Q: The target is ureidoglycolate lyase from Paracoccus, with this sequence: MPGTNEMAKMAYDLVAELLSVERCSGYCDLLAQQGDTAYSRDPRENARLVIEIISAPPADPADAIFRMERHPTSAQAFIPLDDGDYLIVMCRSDAGDRPDLQDLRALIVPSNTAIQYRPGIWHVPMQTVSDPGRFCVVTNKAGTPDDCEWAETEPFTVHPKPYLKRA

The starting antibody, numbered sequentially along each chain, is: VH: EVQLVESGGGLVQPGGSLRLSCAASGYTFTDYVINWVRQAPGKGLEWVGRINPEFDFPQYSGKFKGRFTISADTSKNTAYLQMNSLRAEDTAVYYCARSTRFRAPPIDVWGQGTLVTVSS VL: DIQMTQSPSSLSASVGDRVTITCRSSQSLDYESADDFFEWYQQKPGKAPKLLIYKASFLQSGVPSRFSGSGSGTDFTLTISSLQPEDFATYYCFQNFFIPFTFGQGTKVEIK

This is the structural model for those sequences.
């Protein structure tokens, strides 16, 4: 099987799970029903709310993920604008202030649900499950390099459908 | 003082092999990714590949068709570029350069480069 | 593979001139923060490259404020507001988000 040696070096091979409140608790807020509310405040004096549109590609489980990002002082909301499920991959920081890969969560979210990552939550750039999709993204930014932080990680893969990848 | 020092360059015949070393000092070696970048005489910069030495995770430009292998020895604070089946077009100055693994990872320190000449 | 195409390939300018160099990527880098991995480098003959601009628009420590970067998506610009004698060099754009990481072909800035 081509690529077997590369797969043998990965510590983590995750299958995404369906969204649930319990699986998001402590990582992100869900906005799915009337009355659902999420708040965002950035303590930096010059931060401003930024609303932008992005296009996200579908996840490719053959591509190892080796980087994660976070917004240390701002929440970040993603509101889907197109139909189709999307994938969120997130974790908390470890004691060294790096992504804690033992804490990884990979969740499939339906397009009728928006999410807001809490400040400081490590996450993978937005991906969809099947077709590319647009998102309205709301983030506070000060226009300084600390708006977004990146970390290299041990490589891992995520399967966006609920079946196990053969070893 | 943070330093990267390349070594191992020289004259080699086509089809030959050469191993370059990138000796790192002045910082915690496993906190940074090591890139290899080359520059043919009179030409631009070309990314060859890199290694994250904490995880022994190399990545490559596919242009080199598996002829090049990047590795690291964390006990010696050294990264290596093993070049096999060398061709005339591989003649270049080879640089190692580090980038942070954490928080906005730009390449911030470069070595002086080592010249590889592939000539019959 | 993403091709980074710089324009112009070379230019001649006088001290004090405003210089603009552009870089176009063959694929958009406006996917979330992918342009956080867009950089500008300066290289003088016989020397290793030096980082000028990172995250497309932020000045590296120790780099003079006459250098600035702008742009997003497919089109990026390096500007030198008032060219100085030490700025005659070759300039490279670089993307390091999508593997393989790629440099532009370079722009040589020469004294007129």
């Amino acid at each position: 099987m081509p690529g077997t040696n590369e797969m043998a070096k990965m510590a983590y091979d995750l299958v995404a799970e369906l969204l649930s409140v319990e699986r998001c608790s402590g990582y992100c807020d869900l906005l799915a029903q009337q009355g659902d509310t999420a708040y965002s405040r950035d303590p930096r004096e010059n931060a401003r709310l930024v609303i932008e549109i992005i296009s996200a590609p579908p996840a490719d489980p053959a591509d190892a993920i080796f980087r994660m990002e976070r917004h240390p002082t701002s929440a970040q909301a993603f509101i889907p604008l197109d139909d189709g499920d999307y994938l969120i991959v997130m974790c908390r920081s470890d004691a060294g202030d790096r992504p804690d890969l033992q804490d990884l969560r990979a969740l499939i979210v339906p397009s009728n649900t928006a999410i807001q990552y809490r400040p400081g939550i490590w996450h993978v750039p937005m991906q969809t499950v099947s077709d590319p999709g647009r998102f309205c993204v709301v983030t506070n930014k000060a226009g300084t390099p600390d708006d977004c932080e990146w970390a290299e990680t041990e490589p891992f893969t995520v399967h966006p459908k609920p079946y196990l990848k053969r070893a | 003082e943070v330093q990267l020092v390349e070594s191992g360059g020289g004259l080699v015949q086509p089809g030959g092999s050469l191993r370059l070393s990138c000796a790192a000092s002045g910082y915690t070696f496993t906190d940074y990714v090591i890139n290899w970048v080359r520059q043919a005489p009179g030409k631009g910069l070309e990314w060859v590949g890199r290694i994250n030495p904490e995880f022994d995770f190399p990545q490559y430009s596919g242009k080199f068709k598996g002829r090049f292998t990047i590795s690291a020895d964390t006990s010696k604070n050294t990264a290596y570029l093993q070049m096999n089946s060398l061709r005339a077009e591989d003649t270049a100055v080879y640089y190692c350069a580090r980038s942070t693994r954490f928080r906005a990872p730009p390449i911030d320190v470069w070595g002086q480069g080592t010249l590889v000449t592939v000539s019959s | 593979d993403i091709q980074m195409t710089q324009s112009p390939s070379s230019l001649s300018a006088s001290v004090g001139d405003r210089v603009t160099i552009t870089c176009r990527s063959s694929q958009s880098l406006d996917y979330e923060s992918a342009d956080d991995f867009f950089e500008w480098y300066q290289q003088k003959p016989g020397k290793a490259p030096k980082l000028l601009i990172y995250k497309a628009s932020f000045l590296q420590s120790g780099v003079p404020s006459r250098f600035s970067g702008s742009g997003s998506g497919t089109d990026f610009t390096l500007t030198i507001s008032s060219l100085q004698p030490e700025d005659f060099a070759t300039y490279y754009c670089f993307q390091n988000f999508f593997i393989p990481f790629t440099f532009g072909q370079g722009t040589k800035v020469e004294i007129k």

A: All structures and binding effects here are inferred by computation, not observed.

Q: What comes of swapping VL Tyr31 to Phe and VL Asp36 to Tyr, both in CDR-L1?

A: The pair is predicted to weaken binding, so the starting design remains the template. VL Tyr31 lies against target Ala56, Pro57, Pro125 and Met126 and hydrogen-bonds to the Met126 backbone. Phe, lacking the hydroxyl, only grazes target Ser55. VL Tyr36 gives up Asp's hydrogen bond to target Trp150 and rests on Cys148. Either lost anchor could explain the cost.

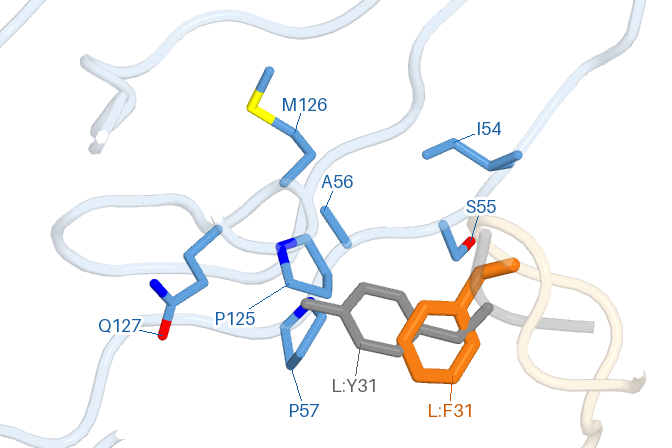
VL Tyr31 to Phe near target Pro57, Pro125 and Met126, with the old side chain gray, the new one orange and the target blue. Dashes in these pictures mark polar contacts in a single prediction; the description keeps to bonds found in a majority of the models.

Q: What about VL Glu32 to Asp with VL Ser33 to Asn?

A: The predicted effect is neutral, and the template stays. The shorter VL Asp32 loses touch with target Ile54 and Phe78 but keeps the hydrogen bond to the Met126 backbone. VL Asn33 turns Ser's faint contacts into a hydrogen bond with target Glu69 and packing on Cys148. Gains and losses may cancel.

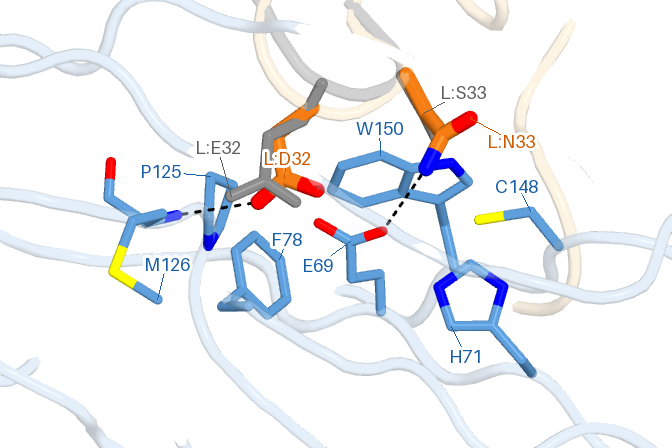
VL Glu32 to Asp and Ser33 to Asn near target Glu69, Pro125 and Met126.

Q: And VL Phe37 to Gln with VL Phe101 to Asp?

A: This step is disfavored by the calculation. The VL Phe37 ring in CDR-L1 sits against target Arg67 and Trp150, whereas Gln hardly reaches Trp150. In CDR-L3, VL Asp101 loses Phe's light touch on Arg67. New hydrogen bonds elsewhere apparently cannot make up for the lost nonpolar surface.

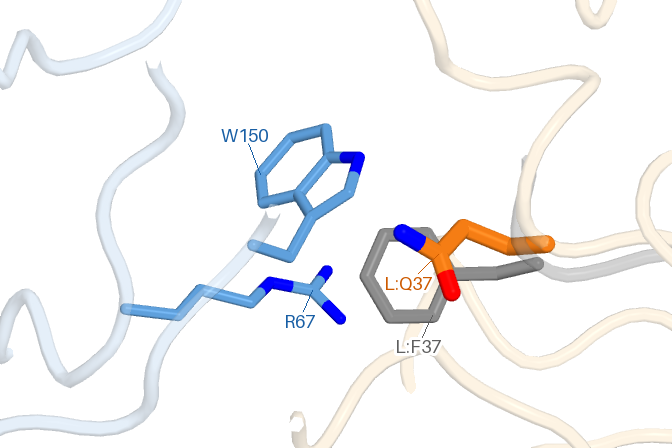
VL Phe37 to Gln beside target Arg67 and Trp150.

Q: In CDR-H3, how do VH Arg101 to Met and VH Arg103 to Gly fare?

A: They are predicted to strengthen binding, and both enter the template. VH Met101 keeps the packing and backbone hydrogen bond with target Glu152, without placing a positive charge near Arg98. VH Gly103 gives up salt bridges to target Asp97 and Glu149, but escapes the like charge of Arg70 and keeps the backbone bond to Trp150. Relief of repulsion may outweigh the lost salt bridges, though neither swap can be credited alone.

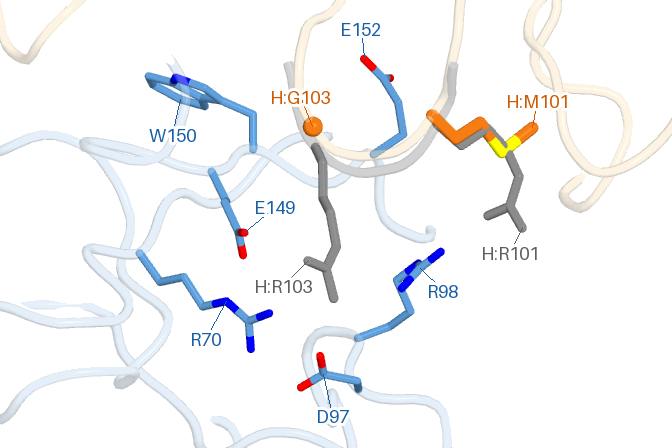
VH Arg101 to Met and Arg103 to Gly near target Arg70, Arg98, Trp150 and Glu152.

Q: What follows from VH Phe57 to Leu and VH Thr100 to Ser?

A: The predicted effect is negative. VH Phe57 in CDR-H2 spans target Phe66 and Pro155, while the smaller Leu reaches only Pro155. VH Ser100 also loses Thr's slight contact with target Glu152. The missing aromatic contact seems the likelier cause.

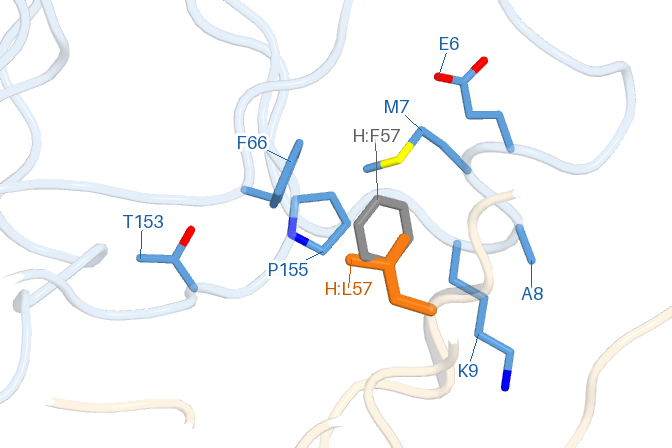
VH Phe57 to Leu near target Phe66 and Pro155.

Q: Suppose VH Met101 goes back to Arg, along with VL Glu32 to Asp?

A: That is predicted to diminish binding. VH Arg101 holds target Glu152 as Met does, but again brings its charge near Arg98. VL Asp32 drops target Ile54 and Phe78 while bonding to the Met126 backbone. Since Asp32 is tolerated alongside VL Asn33, suspicion falls on the arginine, although Asn33 could be compensating in that step.

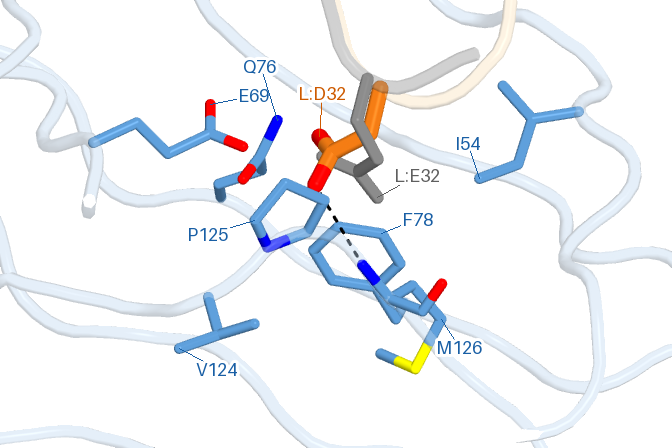
VL Glu32 to Asp near target Ile54, Phe78 and Pro125.

Q: How about VL Asp30 to Val and VL Asp36 to Val?

A: The calculation disfavors them. VL position 30 only skims the target with either residue. VL Val36 still lies against target Trp150 but cannot accept Asp's hydrogen bond, which suggests that nonpolar contact alone is insufficient here.

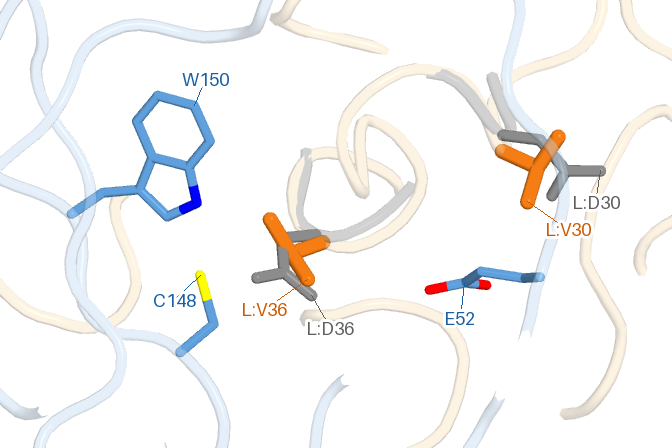
VL Asp36 to Val and Asp30 to Val, with target Glu52, Cys148 and Trp150.

Q: What do VH Arg50 to Ile and VH Phe102 to Arg do?

A: They are predicted to weaken binding sharply. VH Arg50 in CDR-H2 forms a salt bridge with target Glu152 and leans on Phe66, while Ile makes no lasting contact. VH Arg102 gains a salt bridge to target Asp97, but trades Phe's packing on Arg98 and Ala151 for a charge near Arg70 and Arg98. Both swaps plausibly hurt.

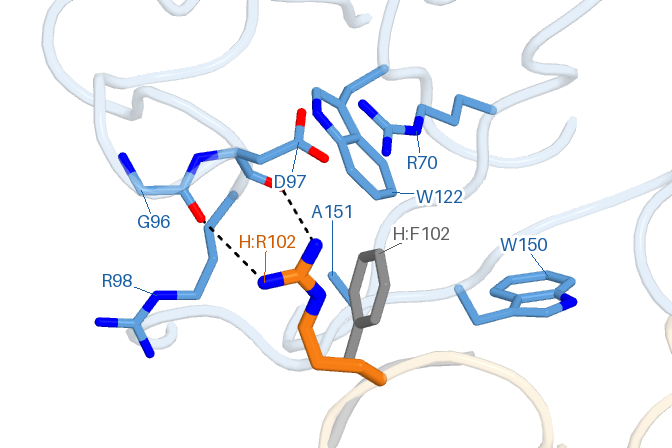
VH Phe102 to Arg among target Arg70, Asp97 and Arg98.

Q: And VH Phe102 to Ile with VL Asp36 to Gly?

A: Here the predicted effect is negative. VH Ile102 meets target Arg98 and Ala151 as Phe does, but VL Gly36 loses both the hydrogen bond and the packing with target Trp150. Tyr, Val and Gly all break that bond in disfavored designs, which points to Asp36 without isolating it.

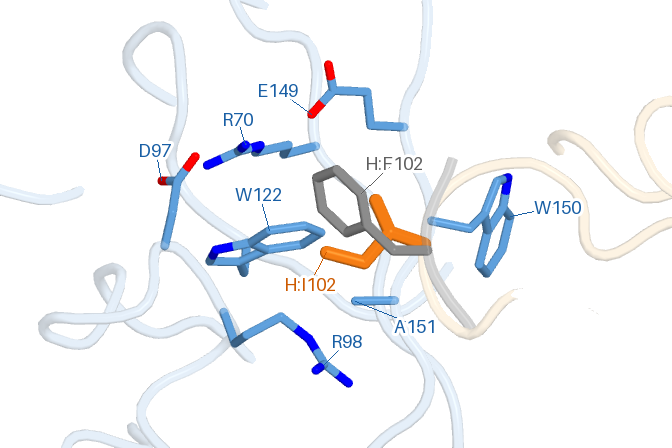
VH Phe102 to Ile near target Arg98 and Ala151.

Q: What happens with VH Pro105 to Leu and VL Ile99 to Leu?

A: The pair is predicted to boost binding and joins the template. VH Pro105 in CDR-H3 has no stable target contact, whereas Leu reaches Arg67, Trp150 and Glu152. VL Leu99 in CDR-L3 rests on target Phe66 just as Ile does. VH Phe102 also gains contact with target Arg70, and VL Asn96 adds a hydrogen bond to Arg67. Leu105 filling unused space is the likeliest explanation, though the swaps come together.

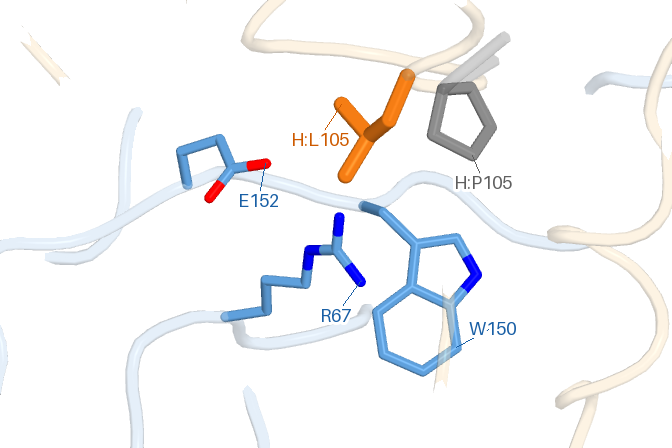
VH Pro105 to Leu beside target Arg67, Trp150 and Glu152.

Q: What of VL Asp35 to Arg with VL Phe37 to Leu?

A: Predicted binding is essentially unchanged, so neither is kept. VL position 35 stays clear of the target with either charge. VL Leu37 lets go of target Arg67 but still covers Trp150, which may be enough.

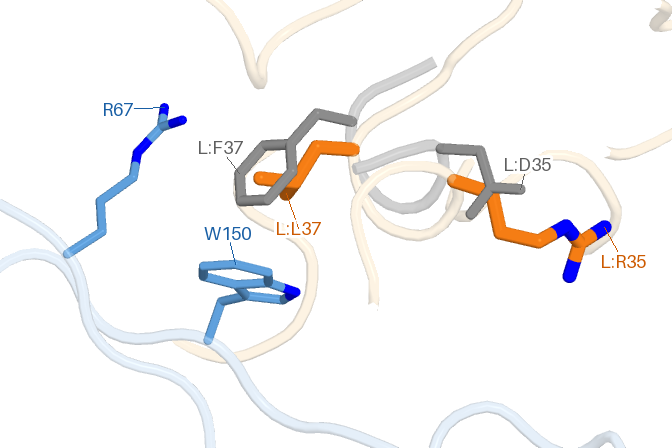
VL Phe37 to Leu and Asp35 to Arg, with target Arg67 and Trp150.

Q: And VH Ala104 to Ser with VL Asn96 to Gln?

A: The calculation is indifferent. Neither residue at VH position 104 engages the target. In CDR-L3, VL Gln96 preserves Asn's backbone and side-chain hydrogen bonds to target Arg67, so either amide appears to fit.

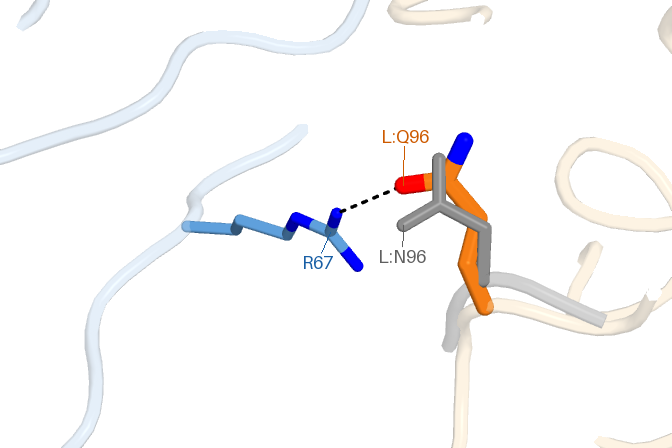
VL Asn96 to Gln beside target Arg67.

Q: How do VH Asn52 to Tyr and VL Phe37 to Glu turn out?

A: They are strongly disfavored by the calculation. VH Asn52 in CDR-H2 only brushes the target, while Tyr hydrogen-bonds to Glu152 and the Phe66 backbone. VL Glu37 bonds to target Trp150 but leaves Arg67. Elsewhere, VH Val33 loses target Glu152, VH Phe102 loses Arg70 and VL Glu32 loses Ile54. Crowding by Tyr or burial of Glu's charge could be responsible, but the contacts do not explain so large a drop.

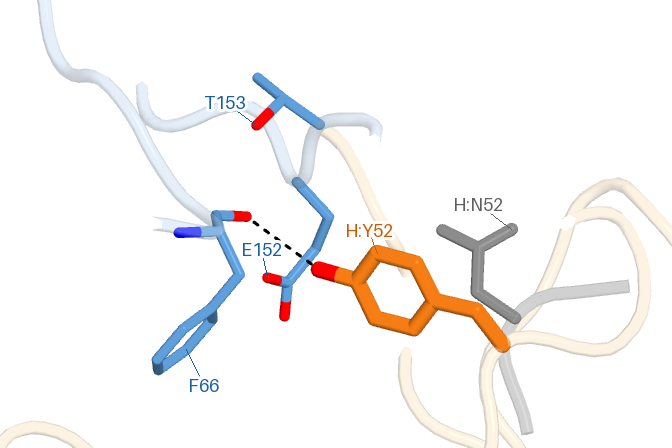
VH Asn52 to Tyr near target Phe66, Glu152 and Thr153.

Q: What about VH Asp56 to Asn with VH Ala104 to Ser?

A: The predicted effect is negligible. VH Asn56 in CDR-H2 loses Asp's salt bridge and packing with Lys9 on a target helix, and VH Ser104 again makes no contact. That salt bridge seems to contribute little, perhaps because water competes for it.

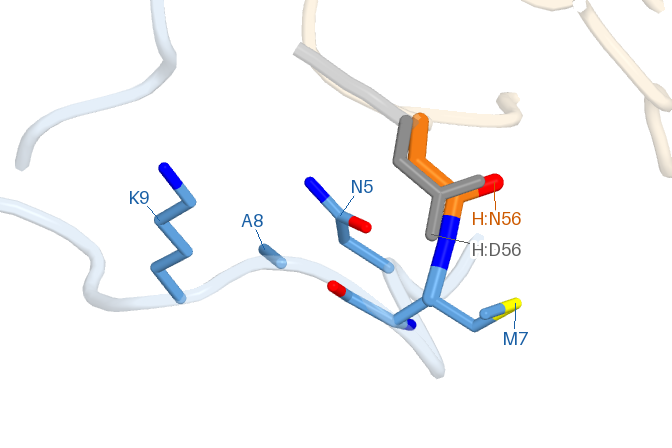
VH Asp56 to Asn near target Lys9.

Q: And VL Phe37 to Leu combined with VL Asn96 to Gln?

A: Binding is predicted to hold level. VL Leu37 keeps target Trp150 while losing Arg67, and VL Gln96 maintains the hydrogen bonds to Arg67. Both seem to preserve the chemistry that matters.

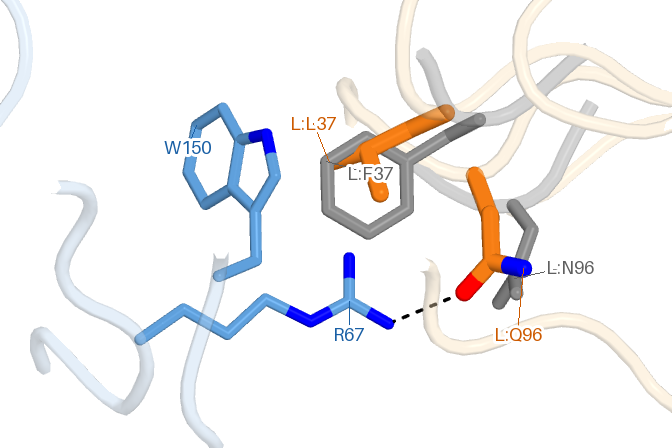
VL Phe37 to Leu and Asn96 to Gln beside target Arg67 and Trp150.

Q: What if VH Ala104 to Ser accompanies VL Phe37 to Leu?

A: The calculation shows no clear preference, and the template stands. VH Ser104 stays off the target, and VL Leu37 again touches Trp150 without Arg67. As in the other Leu37 designs, VL Phe97 picks up target Pro125 while VH Phe102 loses Arg70, possibly an even trade.

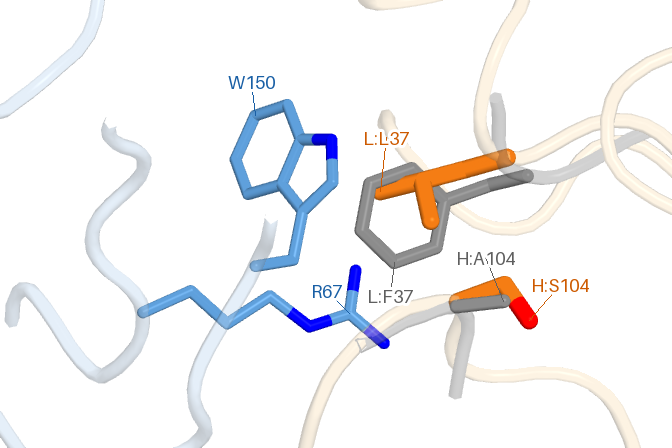
VL Phe37 to Leu and VH Ala104 to Ser, with target Arg67 and Trp150.

Q: How do VH Leu105 to Tyr and VL Phe37 to Tyr fare?

A: They are predicted to diminish binding. VL Tyr37 retains Phe's contacts with target Arg67 and Trp150, but VH Tyr105 loses Leu's hold on Arg67, Trp150 and Glu152. VL Asn96 also loses its side-chain bond to Arg67. The ring is probably too bulky for the space Leu fills.

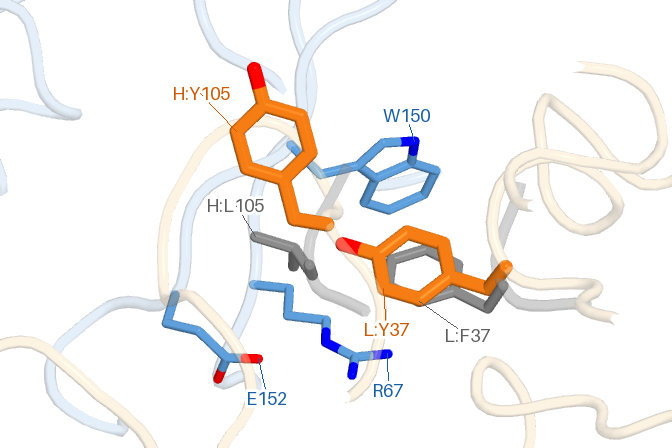
VH Leu105 to Tyr and VL Phe37 to Tyr near target Arg67, Trp150 and Glu152.

Q: Which design is best overall?

A: It is the template carrying VH Met101, Gly103 and Leu105 with VL Leu99, which is predicted to bind more strongly than the start: VH: EVQLVESGGGLVQPGGSLRLSCAASGYTFTDYVINWVRQAPGKGLEWVGRINPEFDFPQYSGKFKGRFTISADTSKNTAYLQMNSLRAEDTAVYYCARSTMFGALPIDVWGQGTLVTVSS VL: DIQMTQSPSSLSASVGDRVTITCRSSQSLDYESADDFFEWYQQKPGKAPKLLIYKASFLQSGVPSRFSGSGSGTDFTLTISSLQPEDFATYYCFQNFFLPFTFGQGTKVEIK

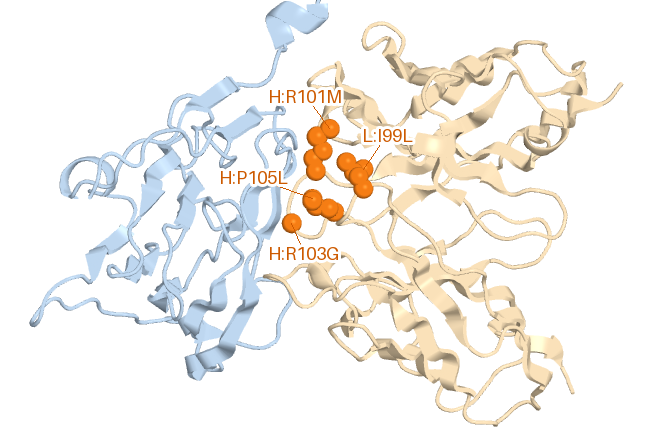
The final complex, with the target pale blue, the binder pale orange and side chains that differ from the start as orange spheres.

Q: What does this target want from a binder?

A: The predictions center on target Trp150, Glu152 and Arg67, though paired swaps leave each position's share uncertain. They favor CDR-H3 backbone bonds to Trp150 and Glu152, with uncharged VH Met101 and Gly103, a hydrophobic VH Phe102 and a medium-sized aliphatic VH Leu105. Glu152 suits a salt bridge from VH Arg50. Trp150 suits a hydrogen-bond acceptor at VL position 36 and Phe or Leu at VL position 37, while Arg67 accepts Asn or Gln at VL position 96. Further out, they favor VH Phe57 and VL Leu99 on target Phe66, and VL Tyr31 bonded to the Met126 backbone.

They disfavor positive charge near target Arg70 and Arg98, even when it brings a salt bridge. Designs with Tyr at VH position 52 or 105, or with Gln or Glu at VL position 37, are also disfavored.